The target is a DksA/TraR C4-type zinc finger domain-containing protein from Pseudidiomarina.

Target sequence: MVIDQLQSSRGSSLSLPIKKKHKDASMSESLTAQQLLRIRGKLEAIVADQPGTKHADSATAALQRMRSGEYGYCIECGDEISAARLAARPDVALCVDCQALKDEEDEDA

Starting binder, a helical miniprotein of 76 residues: PSPAELQRRAFNQMMLYNYDRAQKIDGGDDLLRQLRDLAAEFDNTPDSNQAALRRIFAELMAVAREVARRLRAQAQ

Co-folded model of the target and the binder:
């Protein structure tokens, strides 16, 4: 049966709403160049807006990791930190798993 | 790391390095726009299209040379 459709590409058919977001690769994604520029701007703003705070110190350290090519990797295990985690908290240095272990270690003491 | 990952890291480091330097150039907004455009173009180019990625790298190197030229002129 061939009522397959050559209409898959023509005209004003049903268009699913195509979300215009960054090119999702399906699995883990390394940070894109555009994401790095955005994150860099967020980190710079933290340093400028909150001088002398621990948050600014953490942001300064993150900027240094960017300059050395180490940003986006967990400083404990070396695994990539997810782009979503970095977009939400650009200054973090630990992946979720290492952060959870550190939090549990501090609680047990 | 894979060869594609090393290529992305090299691009990202060179792009960030020149972005930082271009921010110090008086009237350097054109260079900042060019760097942002190259970043978008690189991100939108699949790893399998190596001819396009090499062209984008060559364009980045041309921008990097102009950044360096302007900084030297500004320091004189």
């Amino acid at each position: 049966m061939v009522i397959d459709q050559l209409q898959s590409s023509r005209g004003s058919s049903l268009s699913l709403p195509i979300k215009k977001k960054h090119k999702d690769a399906s699995m883990s994604e390394s940070l894109t160049a555009q994401q790095l520029l955005r994150i860099r701007g967020k980190l710079e703003a933290i340093v400028a807006d909150q001088p002398g705070t621990k948050h600014a110190d953490s942001a300064t350290a993150a900027l240094q990791r960017m300059r050395s090519g180490e940003y986006g990797y967990c400083i404990e295990c070396g695994d990539e930190i997810s782009a979503a985690r970095l977009a939400a908290r650009p200054d973090v240095a630990l992946c979720v798993d290492c952060q959870a272990l550190k939090d549990e270690e501090d609680e047990d003491a | 790391p894979s060869p594609a990952e090393l290529q992305r890291r090299a691009f990202n480091q060179m792009m960030l390095y020149n972005y930082d330097r271009a921010q110090k150039i008086d009237g350097g907004d054109d260079l900042l726009r060019q760097l942002r455009d190259l970043a978008a173009e690189f991100d939108n180019t699949p790893d399998s299209n190596q001819a396009a990625l090499r062209r984008i790298f060559a364009e980045l190197m041309a921008v990097a040379r102009e950044v360096a030229r302007r900084l030297r002129a500004q320091a004189q």

The site centres on the target's helical stretch from A33 to E44, together with M66 to S68 and nearby loop residues such as T32, G69 and Y73. All structures and outcomes here are model predictions, untested by experiment. Each trial makes substitutions in the incumbent, the best binder so far, and is judged against it.

Q: Binder A39, in helix 2, rests against target A33. How would A39G change the interaction?

A: It is predicted to weaken it greatly, leaving no reliable bound arrangement. Glycine removes the methyl group that meets A33 and favors helices less, and either could matter. The starting design remains the incumbent.

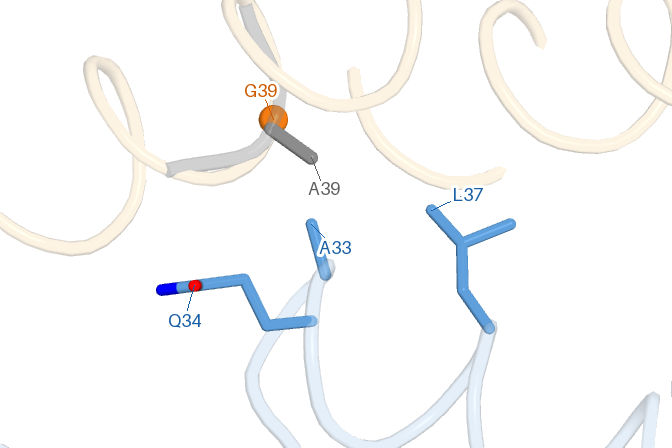
A39G beside target A33, Q34 and L37, with the old side chain gray, the new one orange and the target's residues blue. The close-ups each come from a single predicted structure, whose polar contacts are dashed; the text counts only contacts that most of the models share.

Q: Binder M15, in helix 1, lies against target A33 and L37, while binder R36, in helix 2, grazes L37. True or false: M15I with R36E would cost some binding.

A: False; predicted binding improves, and this becomes the incumbent. The binder shifts, I15 keeps only the L37 contact, E36 still grazes L37, and binder Q13 gains a hydrogen bond to the backbone of target M66. The new seating may explain the gain, but neither substitution can be credited alone.

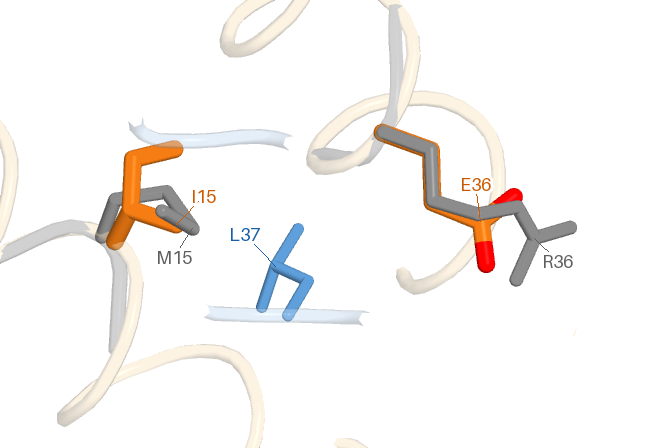
M15I and R36E with target L37.

Q: Binder E36 only brushes target L37. Should E36K go into the affinity-maturation round?

A: No; it seems to undermine predicted binding badly, and the model cannot place the binder with confidence. So light a contact does not explain this. Charge may matter, though the starting design docks with a positive arginine here. E36 stays.

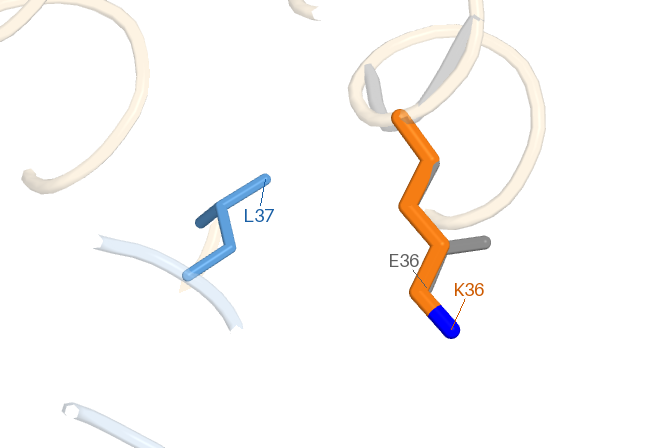
E36K with target L37.

Q: Binder E5, in helix 1, skims target Y73. Binder D43, in helix 2, nestles against target T32, A33 and Q34, hydrogen-bonding to Q34's side chain and the backbone of A33 and Q34. Weaker or stronger: the binder with E5K and D43N?

A: Much weaker in the prediction, with no dependable docking, so both are dropped. Aspartate suits the exposed backbone NH groups at the start of a helix, and neutral asparagine probably serves less well, although E5K may contribute.

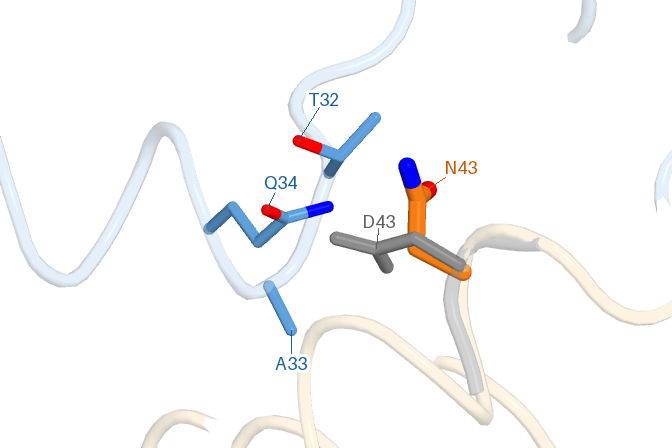
D43N with target T32, A33 and Q34.

Q: Binder R9, in helix 1, hydrogen-bonds to target Y73; binder N44, in helix 2, has no lasting contact. Can you tell me whether R9W with N44W improves or worsens binding?

A: The pair worsens predicted binding sharply and is discarded. W9 bonds to the backbone of target G69 instead, and W44 finds no steady partner. The binder moves, gaining contacts with target S30 and A33 but losing its Q13 bond to target M66, Q23 bond to target R40 and D43 packing against target T32. That trade appears unfavorable.

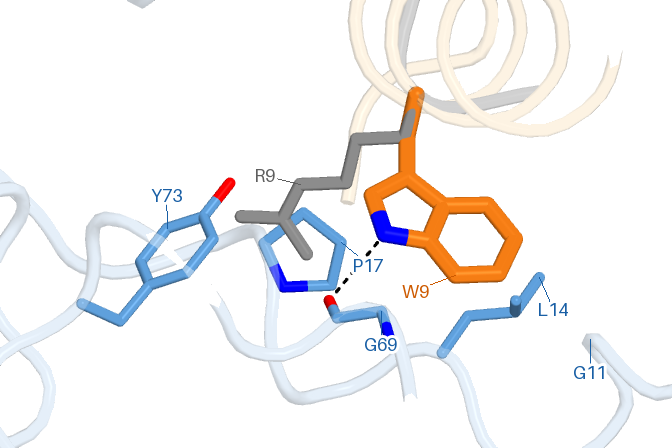
R9W with target residues including G69 and Y73.

Q: Binder R8, in helix 1, lightly touches target S26, and binder A39 meets target A33. How would R8N with A39Y change the interaction?

A: They would weaken it greatly, according to the model, which finds no convincing complex. Tyrosine is probably too bulky for the space beside A33, though R8N is not tested separately. The incumbent stands.

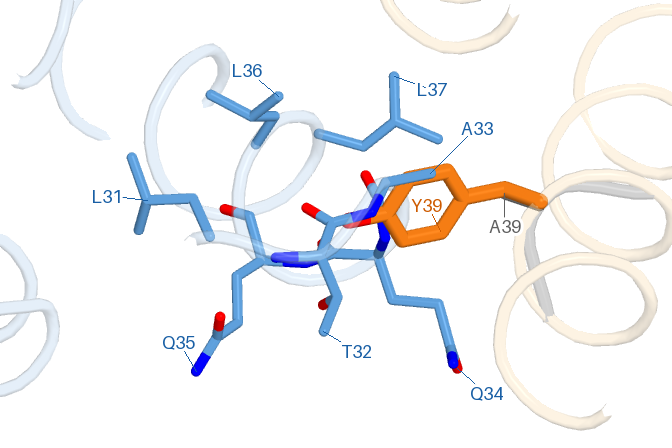
A39Y with target residues L31 through L37.

Q: In helix 1, binder F11 covers target A33, and binder Y19 leans on target L37 and R40. True or false: F11V with Y19L would cost some binding.

A: True; much predicted binding is lost, and the placement becomes uncertain. Smaller aliphatic side chains may fail to cover the surface the rings reach, although the loss cannot be divided between them. Both aromatics stay.

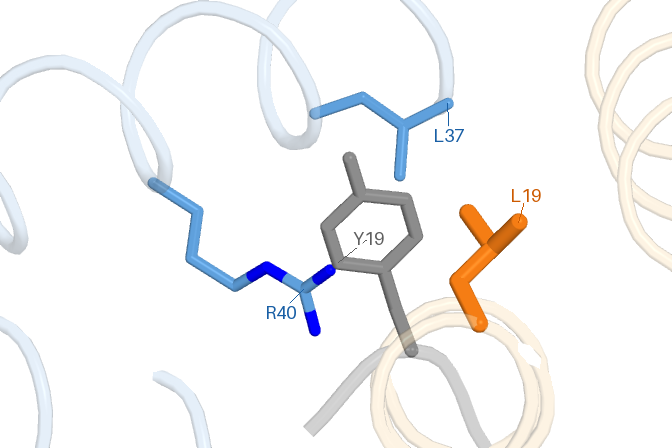
Y19L with target L37 and R40.

Q: Binder E5 skims target Y73, and binder D43 holds target T32 to Q34. Should E5Q and D43E go into the affinity-maturation round?

A: No; predicted binding falls steeply, with no trustworthy docked structure. Glutamate keeps the charge but is longer, so it may overshoot the backbone groups that aspartate reaches. E5Q could share the blame.

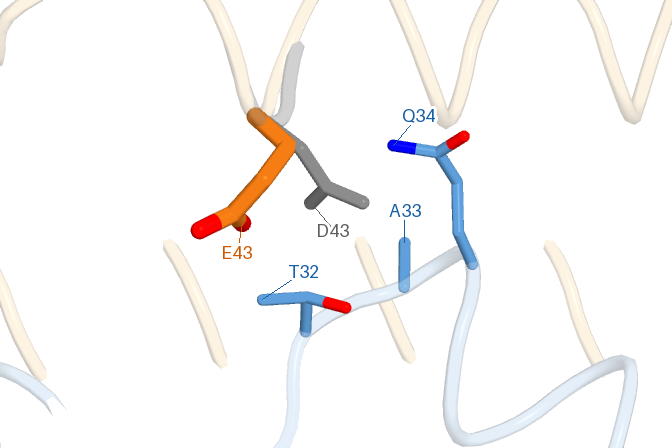
D43E with target T32, A33 and Q34.

Q: Binder A39 sits against target A33. Weaker or stronger: the binder with A39S?

A: Far weaker, as modelled, and no clear binding position emerges. Even an added hydroxyl is poorly tolerated. Together with glycine and tyrosine, this suggests a snug spot for a small, nonpolar, helix-favoring residue. Alanine stays.

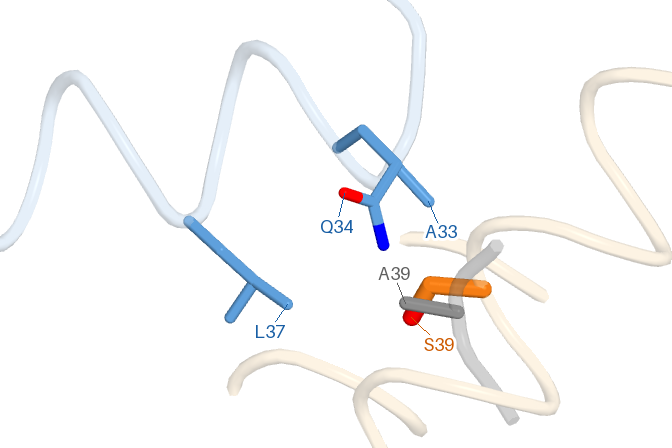
A39S with target A33, Q34 and L37.

Q: Binder Q13, in helix 1, hydrogen-bonds to the backbone of target M66 and R67; binder E41, in helix 2, has no steady partner. Can you tell me whether Q13R with E41R improves or worsens binding?

A: The pair worsens predicted binding and is set aside. R13 lies against target G69 without those backbone bonds, and R41 makes no lasting contact. Losing glutamine's well-placed amide is a plausible cause, though not an isolated one.

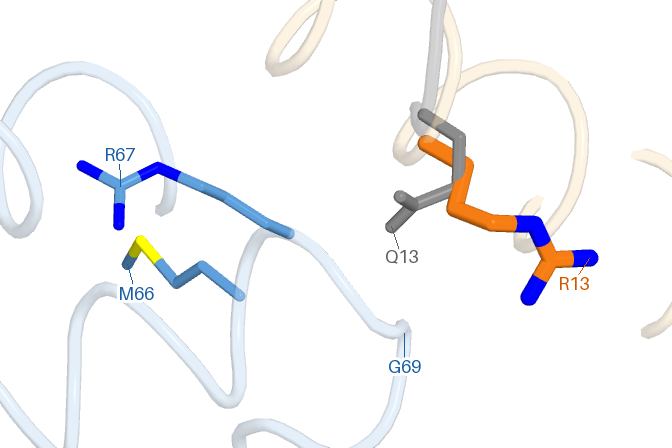
Q13R with target M66, R67 and G69.

Q: Binder A40, in helix 2, touches target Q34. How would A40K change the interaction?

A: It is expected to weaken it, so alanine stays. K40 still contacts Q34, but the binder shifts, perhaps to accommodate the long, charged side chain.

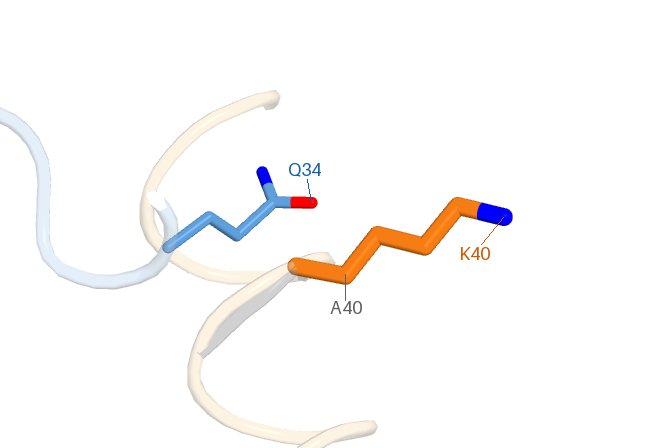
A40K with target Q34.

Q: Binder D30, in helix 2, makes no sustained contact with the target. True or false: D30R would cost some binding.

A: False; it gains predicted binding and becomes the incumbent. R30 has no steady target partner either, so contacts do not explain the gain. An effect on the binder's own helix or overall charge is possible.

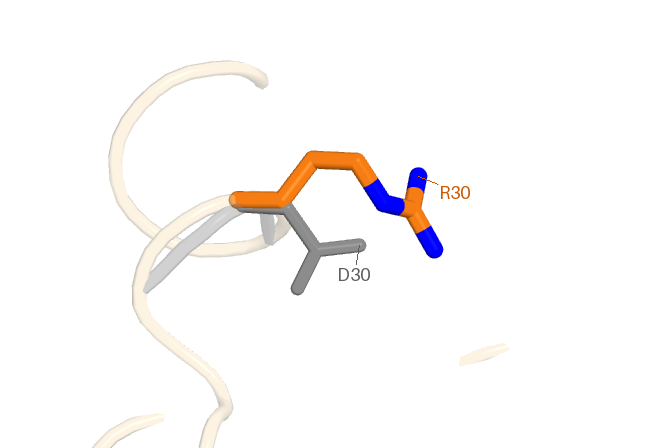
D30R, with no target residue near enough to draw.

Q: Binder D20, in helix 1, forms a salt bridge with target R40 while sitting near the like-charged target E44. Binder S48, in a loop, has no regular contact. Should D20N and S48A go into the affinity-maturation round?

A: No; they seem to undermine predicted binding severely. N20 keeps only a hydrogen bond to R40, and A48 stays out of contact. As the binder shifts, its R9 settles against target Y73 and its N12 loses a bond to the backbone of target L31. The salt bridge probably outweighs the repulsion from E44, though S48A may also matter.

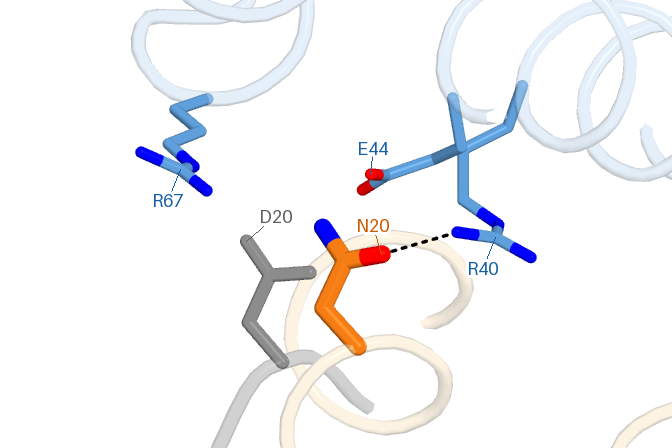
D20N with target R40, E44 and R67.

Q: Binder F57 and A58, in helix 3, have no persistent target contacts. Weaker or stronger: the binder with F57M and A58E?

A: Stronger, by prediction, and both enter the incumbent. Neither new residue engages the target, so the interface offers no explanation. One or both may alter how the binder's helices fit together.

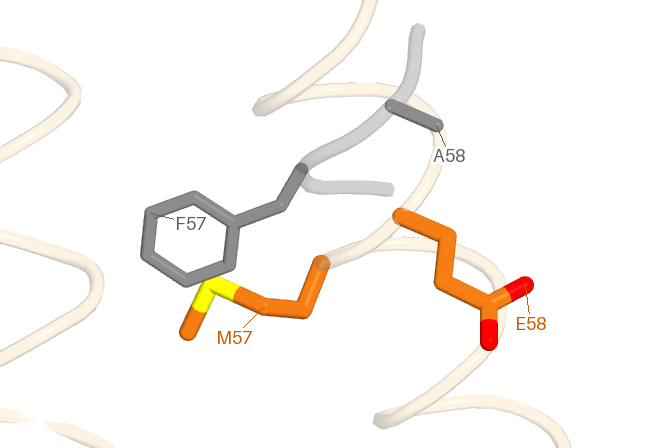
F57M and A58E, with no target residue near enough to draw.

Q: Binder E36 brushes target L37, and binder D43 now hydrogen-bonds to target T32 as well as A33 and Q34. Can you tell me whether E36D with D43E improves or worsens binding?

A: They worsen predicted binding greatly, leaving the docking unresolved, and are dropped. Both charges are preserved, which points to geometry. Every replacement of D43 so far fares badly, but always alongside another substitution.

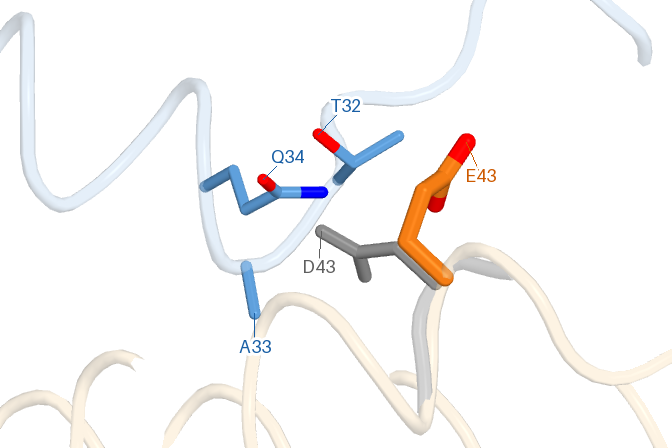
D43E with target T32, A33 and Q34.

Q: Binder L16, in helix 1, fits against target L36 and M66, and binder A39 against target A33. How would L16S with A39G change the interaction?

A: They would weaken it greatly in the model, and neither is kept. S16 trades nonpolar packing for a bond to M66's backbone, and G39 only skims target A33 and Q34. The shifted binder gains contacts with target Y73 and E44, but its Q13 and D43 lose bonds to target M66 and T32. Lost packing is a likely cause; since A39G alone was damaging earlier, serine's share is unclear.

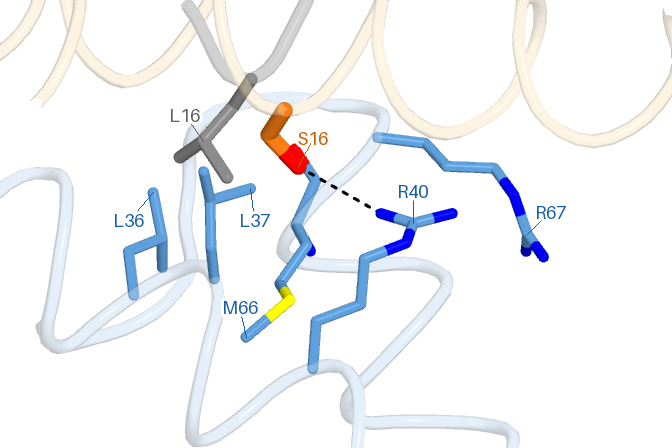
L16S with target L36, L37, R40, M66 and R67.

Q: Binder P1, at the N-terminus, has no stable contact, while binder L16 meets target L36 and M66. True or false: P1M with L16V would cost some binding.

A: True; the predicted loss is large, and the incumbent stands. M1 stays unengaged and V16 still reaches L36 and M66, but the binder moves. It adds packing against target Y73 and R40 while its Q13 loses the bond to M66's backbone. Valine, shorter and less suited to helices, may seat it poorly, though P1M is not excluded.

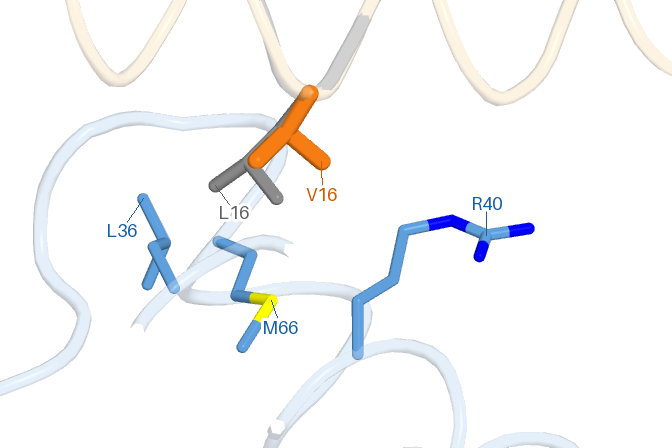
L16V with target L36, R40 and M66.

The best design overall carries M15I, R36E, D30R, F57M and A58E. It is predicted to bind far better than the start, with a confidently modelled interface.

Final sequence: PSPAELQRRAFNQMILYNYDRAQKIDGGDRLLRQLEDLAAEFDNTPDSNQAALRRIMEELMAVAREVARRLRAQAQ

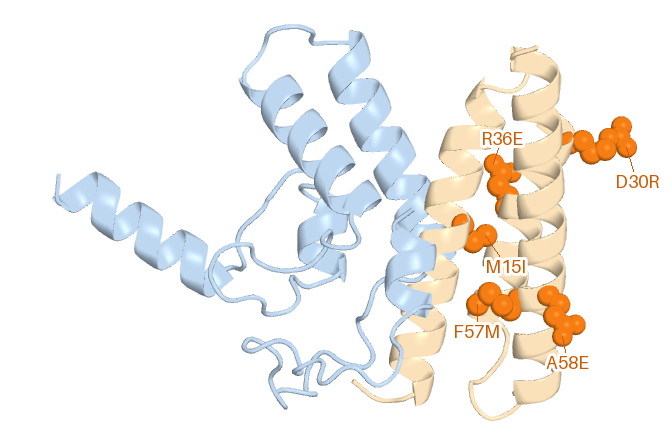
The final complex, with the target pale blue, the binder pale orange and side chains that differ from the start as orange spheres.

The predictions favor a close nonpolar fit over target A33, L36, L37 and M66. The binder supplies it with aromatic F11 and Y19, aliphatic I15, a full-length leucine at 16 and alanine at 39. Another small residue, binder A40, suits target Q34.

Around that patch, they favor precisely placed polar groups: binder D43 against target T32 to Q34, binder D20 in salt bridges with target R40 and R67, and binder Q13 bonding to the backbone of target M66. Binder R8, R9, N12 and Q23 add hydrogen bonds to target S30, Y73, L31 and R40, respectively.

Single substitutions argue against glycine or serine at binder position 39 and lysine at 36 or 40. Paired ones argue, less decisively, against bulk at 39, shrinking 11, 16 or 19, replacing R9 or Q13, neutralizing D20, or changing the length or charge of D43. Positions away from the target, such as 30 and the 57 and 58 pair, can also improve predicted binding, for reasons the contacts do not reveal.